Nanobody mutations against a DUF4258 protein

A helix-borne tryptophan, with an aspartate about one turn away on either side, is the most distinctive residue of this site on the DUF4258 domain-containing protein from Methanomicrobia. A short strand and several lysines lie nearby. All structures and binding outcomes here are computed, and none has been measured.

Target sequence: MDYDKIKKLTKEKKILITDHAWEAIDKREISTKEVISVILNGEIIEEYKEDKPCPSSLILGFVGSRSIHVLVALCKEHIRIITTYEPDAAKWVDYRFRKKEGK

Starting nanobody (VHH): QVQLVESGGGLVQPGGSLRLSCAASGFSFSRRAMTWVRQAPGKGPEWIATIIGDDDTDYADSTKGRFTISRDNAKNTLYLQMTSLKPEDTALYYCARPQYLFYGGVLYDYRGPGTQVTVSS

Computed backbone of the complex, before any changes:
């Protein structure tokens, strides 16, 4: 639903990157440009409507052969990039479905 | 330790050109967006330009068409090519690692000490 607004704010560069997300960019070989590409070209796979300070969405995308998750909060006038990582196959099926607990 | 050090400022006549450099160390330069900001005496900081990756650039209206931001990731160096300089461009110019990619924003976690550009006859 709000993915069009997320993309609009991203194209307008109305983006705050949290310290945790900067740390991921600095250390996990995922660049700022790659994070933006995932947001613009990916798909929302989970939504967290109760997240603070703003509701957030988990976005799946691909850069080359790499699968990348980006957690984005949608605020009124900007987005916040909360974190980014490559999904762990122990926790995710097809990069998009959480494995059930007890498996 | 993060360090940003600018150079290339100086005195130049109106209509002149300068190329500013910003040498970066202590972080993964190529992965981070980088920004030029200027501050004239008695005024607040003014965002000039931001570069994301190699070629995704954004410019303030006041300098668009006259200034070009670029980077050389192999040398960990950010550049600002300035042309058609006006007295209004007189300011301390510094590079920064932005926390906010808003095209008019000046929020950053580290900046350099700056290099002075003075445009005067």
């Amino acid at each position: 639903m709000d993915y069009d607004k997320i993309k609009k704010l991203t194209k307008e560069k109305k983006i705050l990157i949290t310290d945790h997300a900067w740390e991921a960019i600095d250390k996990r070989e995922i660049s700022t440009k790659e994070v933006i590409s995932v947001i613009l070209n990916g798909e929302i796979i989970e939504e967290y409507k109760e997240d603070k300070p703003c509701p957030s969405s988990l976005i799946l995308g691909f850069v080359g052969s790499r699968s990348i998750h980006v957690l984005v909060a949608l605020c009124k006038e900007h987005i916040r990039i909360i974190t980014t990582y490559e999904p762990d196959a122990a926790k995710w099926v097809d990069y998009r479905f959480r494995k059930k607990e007890g498996k | 330790q993060v360090q940003l050090v600018e150079s290339g400022g100086g005195l130049v006549q109106p209509g002149g050109s300068l190329r500013l450099s910003c040498a970066a160390s202590g972080f993964s330069f190529s992965r981070r967006a980088m920004t030029w900001v200027r501050q004239a005496p008695g005024k607040g900081p003014e965002w000039i330009a931001t570069i994301i990756g190699d070629d995704d650039t954004d410019y303030a209206d006041s300098t668009k068409g006259r200034f070009t931001i670029s980077r050389d990731n192999a040398k960990n160096t950010l550049y600002l090519q300035m042309t058609s300089l006006k007295p209004e461009d007189t300011a301390l110019y510094y590079c920064a690692r932005p926390q906010y990619l808003f095209y008019g924003g000046v929020l950053y976690d580290y900046r350099g000490p700056g290099t002075q550009v003075t445009v005067s006859s």

Numbering runs sequentially along each chain, without an antibody scheme. Each mutant is built from and compared with the template, the best design so far.

Q: Would you keep or drop the mutant with Y100->W, L101->F and Y103->W in CDR3? Binder Y100 rests against target I15, L16 and H78, binder L101 meets target I15 and I17, and binder Y103 grazes target K13.

A: Drop it; predicted binding suffers. No reliable pose emerges. Larger rings may crowd the target strand, but no single mutation can be blamed.

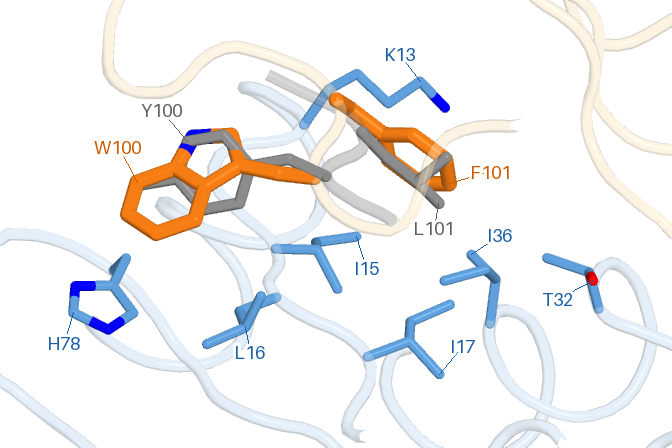
L101->F and Y100->W near target I15, L16, I17 and H78, with old side chains gray, new ones orange and target residues blue. Each close-up shows one of several predicted models, with close polar atoms joined by dashes; the text follows the consensus of the predictions, so the two can differ.

Q: How would you characterise the effect of D56->E in CDR2? The aspartate forms a salt bridge with target K13.

A: Unfavourable: modelled binding weakens, and the binder's placement is uncertain. Glutamate keeps the charge but adds a methylene, so the bridge probably depends on reach as well as charge.

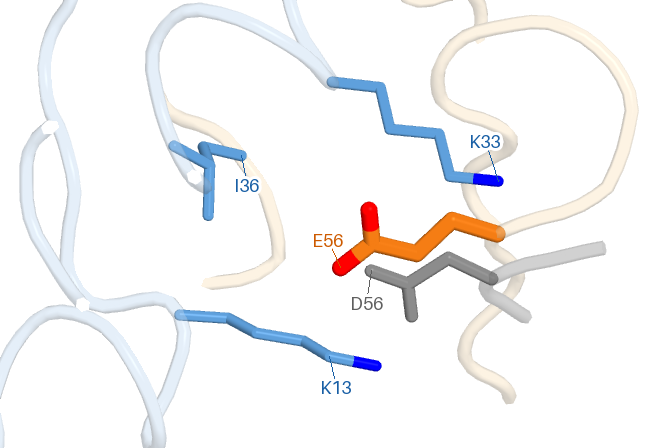
D56->E near target K13, K33 and I36.

Q: How do R32->M, I52->H and Q99->F, one in each CDR, alter recognition? The arginine touches target W22 and pairs with target D26. The isoleucine lies against target K13, T32, K33 and I36, and the glutamine hydrogen-bonds to target I17 and D19.

A: Predicted recognition worsens sharply, leaving no trustworthy complex. Removing polar partners while putting a polar ring on a packing surface may incur several costs at once.

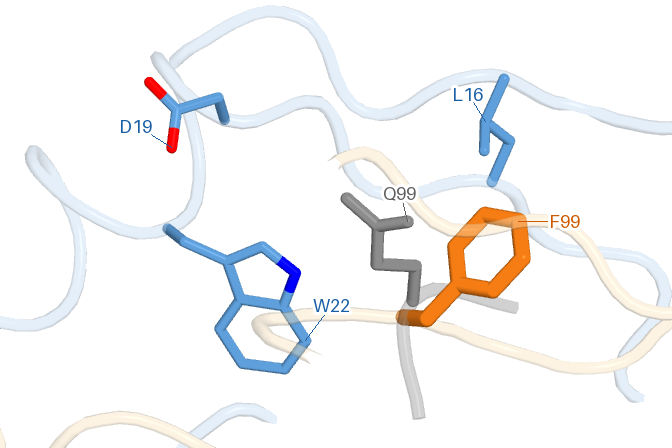
Q99->F near target L16, D19 and W22.

Q: Does R31->W in CDR1 give a better, worse or equivalent binder? The arginine lies along target I25, E29 and S31, with backbone hydrogen bonds to target T32.

A: A worse binder is predicted, with no settled pose. A rigid indole may be unable to follow this surface as flexible arginine does.

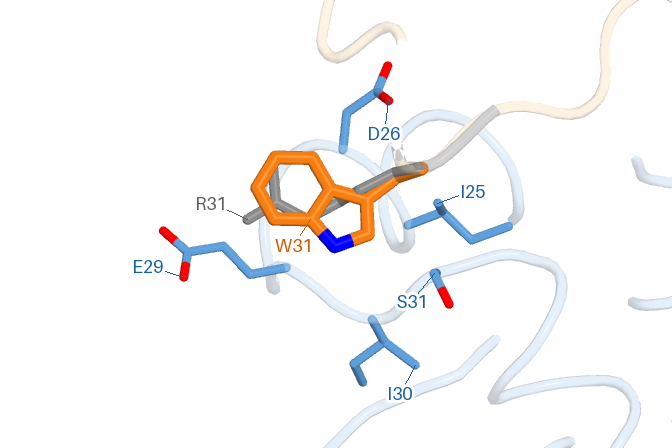
R31->W near target I25, E29 and S31.

Q: What is the expected outcome of R31->Y, L101->W and F102->W? The original residues make backbone hydrogen bonds to target T32, I15 and K13, respectively.

A: Probably diminished binding. The new contacts cannot be read with confidence, and a combined result cannot tell us how each mutation behaves alone.

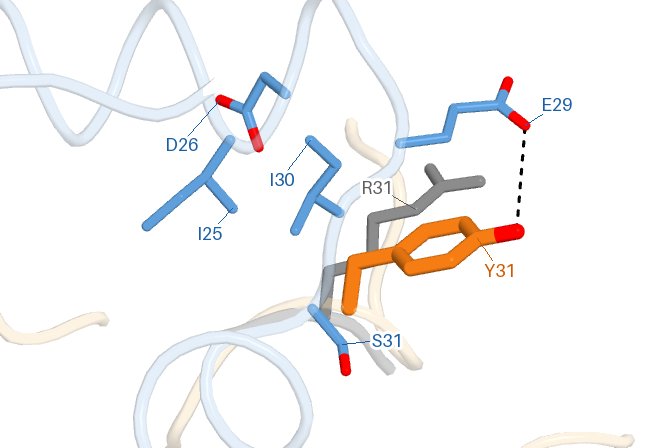
R31->Y near target I25, E29 and S31.

Q: Would you keep or drop L101->I? The leucine nestles against target I15 and I17, bonding backbone to backbone with the former.

A: Drop it; computed binding suffers badly, and no dependable pose is found. Isoleucine is the same size but branches next to the backbone, which suggests that shape matters here beyond hydrophobicity.

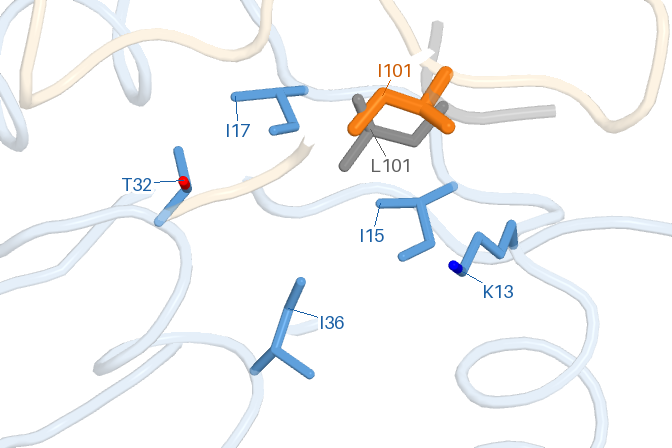
L101->I near target I15, I17, T32 and I36.

Q: What is the effect of Q99->Y in CDR3? The glutamine hydrogen-bonds to target D19, and its backbone pairs with that of target I17.

A: Unfavourable: predicted binding falls. Tyrosine still bonds to target D19 and adds packing and a backbone hydrogen bond with target W22, but the link to target I17 disappears. Accommodating the ring may pull the loop away from the strand.

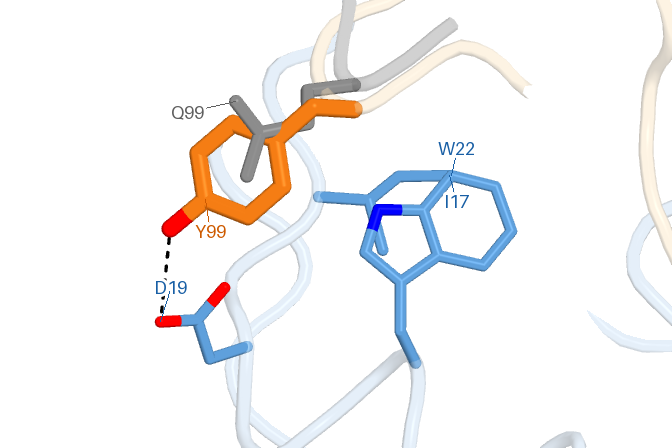
Q99->Y near target I17, D19 and W22.

Q: How do A33->F, D55->W and Q99->W alter recognition? The CDR1 alanine brushes target T32, the CDR2 aspartate forms a salt bridge with target K33, and the glutamine bonds to target I17 and D19.

A: Modelled recognition becomes far worse, without a credible arrangement of the chains. Added bulk and the removal of a charge are plausible causes, though they cannot be separated.

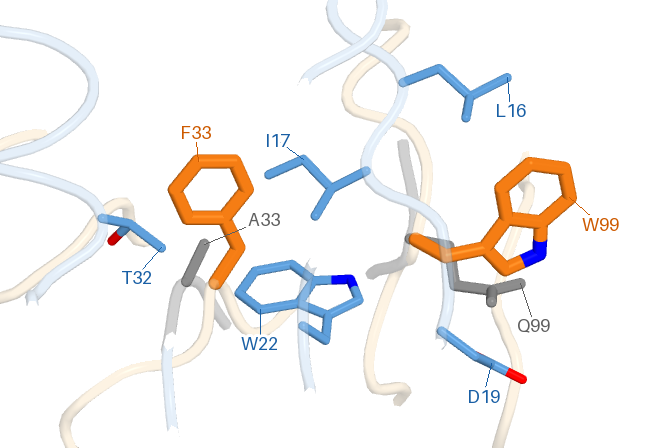
Q99->W and A33->F near target I17, D19, W22 and T32.

Q: Is Q99->K better, worse or equivalent? Again the starting contacts are glutamine's hydrogen bonds to target D19 and the backbone of target I17.

A: About equivalent in predicted binding, so the template stays. Both bonds give way to a backbone hydrogen bond with target W22, and binder Y100 leaves target I15. These contacts do not explain why so little changes.

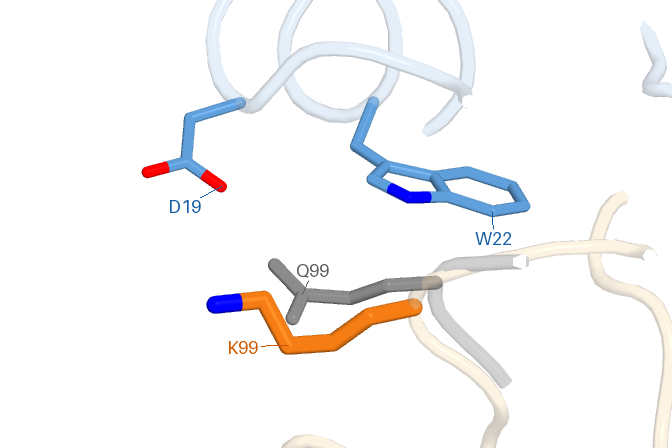
Q99->K near target D19 and W22.

Q: What binding outcome is expected for I52->S in CDR2? The isoleucine sits among target K13, T32, K33 and I36.

A: Probably weaker binding, and the pose is uncertain. Small, polar serine likely cannot cover target I36 and the hydrocarbon stems of the lysines.

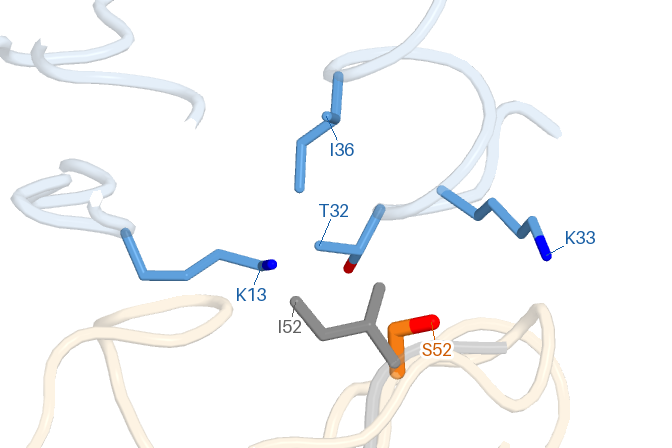
I52->S, laid onto the earlier design's pose, near target K13, T32, K33 and I36.

Q: Would you keep or drop R32->S in CDR1? The arginine leans on target W22 and forms a salt bridge with target D26.

A: Keep it; predicted binding improves, and this becomes the template. Serine still touches target W22. Its position loses the salt bridge, as does binder D55 with target K33. However, binder R97 now meets target W22, binder R31 reaches target I30, and binder A33 gains a backbone hydrogen bond to target T32. A smaller side chain may let its neighbours settle closer.

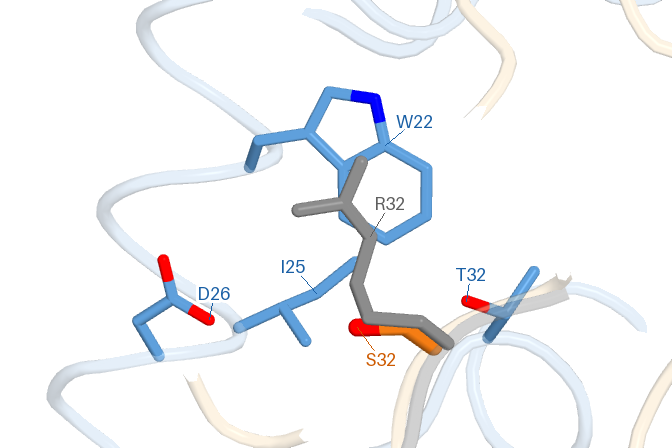
R32->S near target W22, D26 and T32.

Q: How would you characterise F102->W in CDR3? The phenylalanine lies against target K14 and shares a backbone hydrogen bond with target K13.

A: Favourable: computed binding improves, and the mutation joins the template. The contact partners are unchanged, so they offer no direct explanation. The broader indole may cover the lysine's stem more fully.

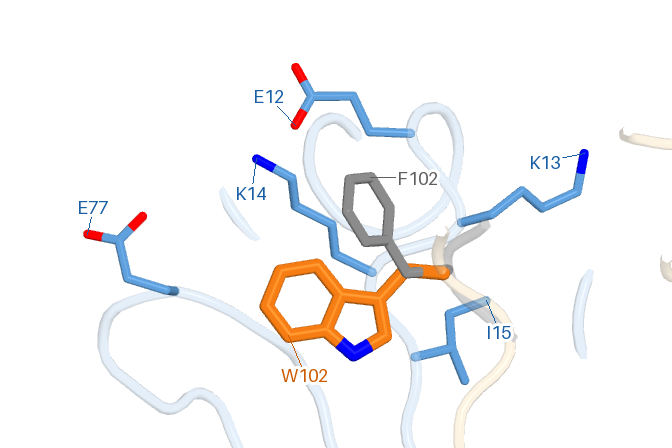
F102->W near target K13, K14 and I15.

Q: How does A33->H alter recognition? The alanine now sits against target T32 and makes a backbone hydrogen bond to it.

A: Recognition is predicted to worsen greatly, and the binder cannot be placed reliably. There is probably too little room for a ring where CDR1 approaches the target so closely.

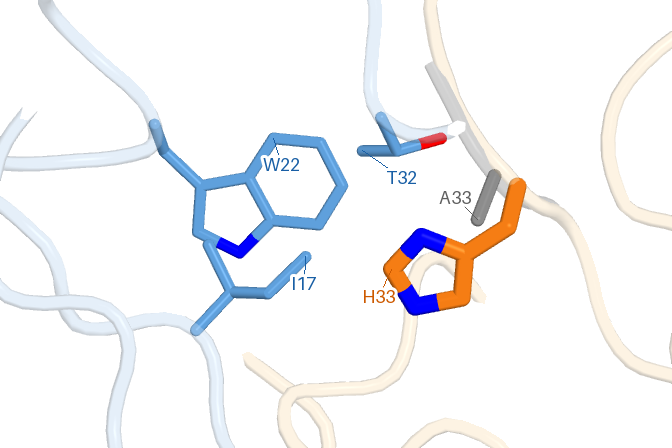
A33->H near target I17, W22 and T32.

Q: Is L101->F alone better, worse or equivalent? The leucine contacts target I15 and I17 and pairs with the strand's backbone.

A: Worse, by prediction. Phenylalanine retains those contacts and also reaches target K13 and T32. Touching more residues need not mean fitting better, and the ring may strain a space that suits leucine.

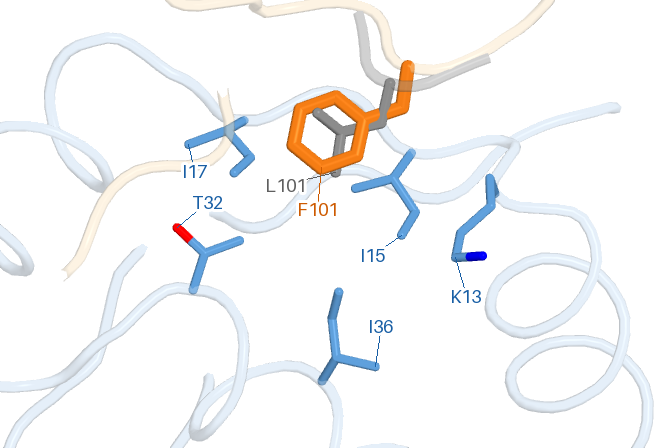
L101->F near target K13, I15, I17 and T32.

Q: What is the expected outcome of D58->Y, Q99->K and Y103->P? The CDR2 aspartate forms a salt bridge with target K13, the glutamine bonds to target I17 and D19, and binder Y103 has no lasting contact.

A: Probably improved binding, and all three enter the template. Binder Y58 lies against target K13, and binder P103 skims target E12 and K13. Binder K99 keeps the backbone bond to target I17 and forms a salt bridge with target D19, while binder I52 loses touch with target T32. The new bridge may help, but lysine alone is neutral on an earlier template, so the credit belongs to the combination.

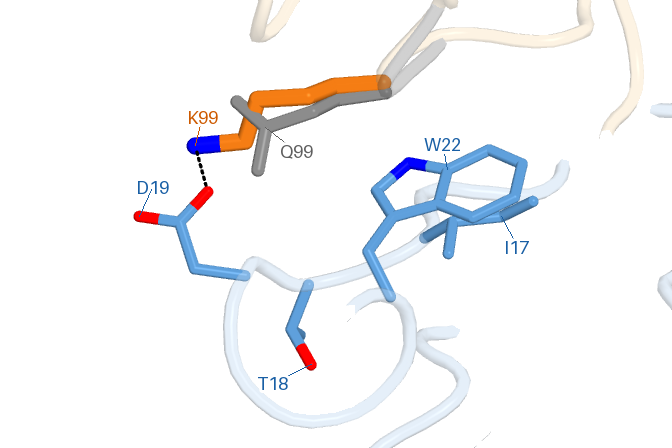
Q99->K near target I17, T18, D19 and W22.

Q: Would you keep or drop A33->P? The alanine holds target T32 through packing and a backbone hydrogen bond.

A: Drop it; modelled binding suffers. Proline touches target I17, W22 and T32, but the hydrogen bond is gone, along with one between binder P98 and target W22. Proline has no backbone NH to donate, and its extra packing apparently cannot compensate.

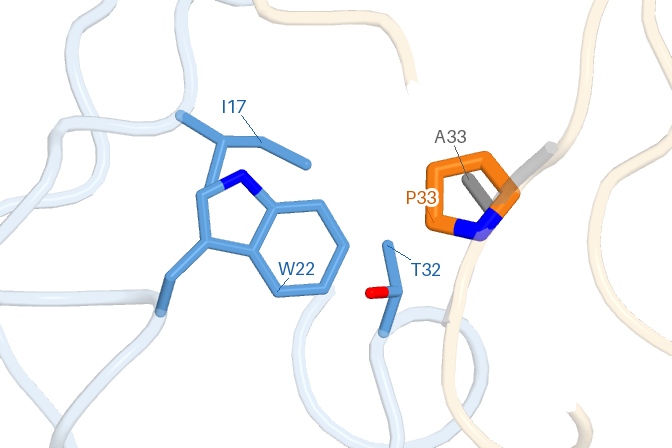
A33->P near target I17, W22 and T32.

Q: What is the effect of W102->L? In this template the tryptophan spreads over target K14, I15 and L16, with a backbone bond to target K13.

A: Strongly unfavourable for predicted binding. Leucine keeps the backbone bond but packs only against target K13. Binder Y100 gains target H78, while binder S28 loses its hydrogen bond to target D26 and binder D56 its bridge to target K13. This position seems to need a broad aromatic face.

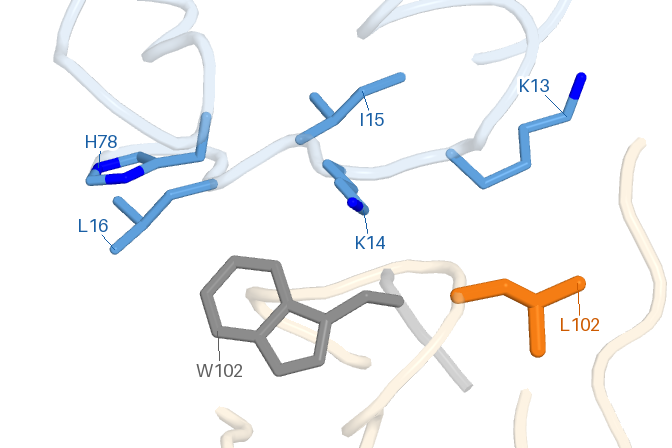
W102->L near target K13, K14, I15 and L16.

Q: How do S32->V, I52->W and L101->W alter recognition? The serine touches target W22, the isoleucine meets target K13, K33 and I36, and the leucine rests on target I15 and I17.

A: Computed recognition deteriorates severely, with no convincing pose. All three side chains grow, so crowding is plausible, though its source is unresolved.

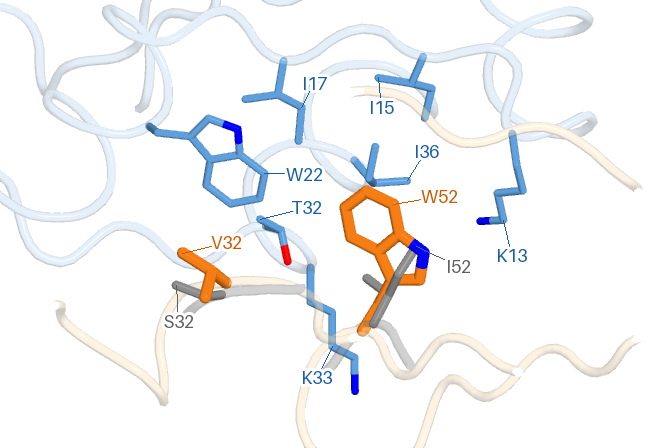
I52->W and S32->V near target K13, W22, K33 and I36.

Q: Does K99->L give a better, worse or equivalent binder? The lysine pairs its charge with target D19 and its backbone with target I17.

A: A far worse binder is predicted. The backbone bond survives and binder R31 gains a salt bridge with target E29, but the bridge to target D19 is lost. Leucine probably leaves that carboxylate beside a nonpolar group with no partner.

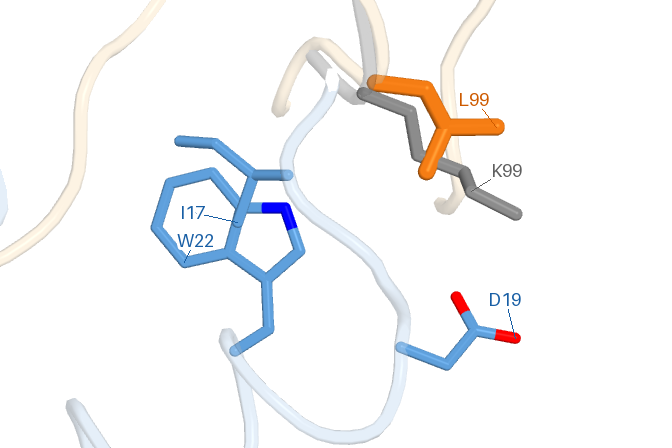
K99->L near target I17, D19 and W22.

The best design carries R32->S, D58->Y, Q99->K, F102->W and Y103->P. It is predicted to bind far better than the start, and its interface is modelled with confidence.

Final sequence: QVQLVESGGGLVQPGGSLRLSCAASGFSFSRSAMTWVRQAPGKGPEWIATIIGDDDTYYADSTKGRFTISRDNAKNTLYLQMTSLKPEDTALYYCARPKYLWPGGVLYDYRGPGTQVTVSS

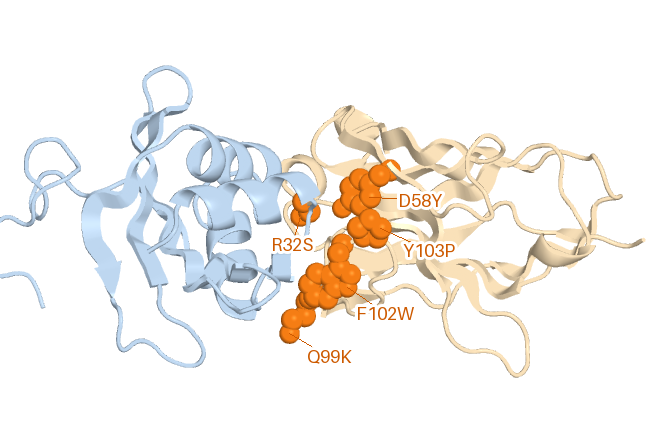
The whole final complex, with the target pale blue, the binder pale orange and side chains that differ from the start as orange spheres.

The predictions favour a CDR3 whose backbone at positions 99, 101 and 102 pairs with target I17, I15 and K13. Its preferred side chains are a flexible polar one at 99 facing target D19, leucine at 101 against the strand's isoleucines, and tryptophan at 102 across target K14 to L16.

In CDR1 they favour arginine at 31, then small residues: serine at 32 beside target W22 and alanine at 33 against target T32. Binder R97 can then meet target W22 and D26. In CDR2, isoleucine at 52 supplies packing, and aspartates at 55 and 56 pair with target K33 and K13. Binder Y58 and P103 are supported only in combination with K99.

The predictions argue against rings at binder positions 31, 33, 99 and 101, leucine at 99 or 102, and serine at 52. Even the conservative L101->I and D56->E are disfavoured, which suggests that this site demands the matching shape and length as well as the matching chemistry.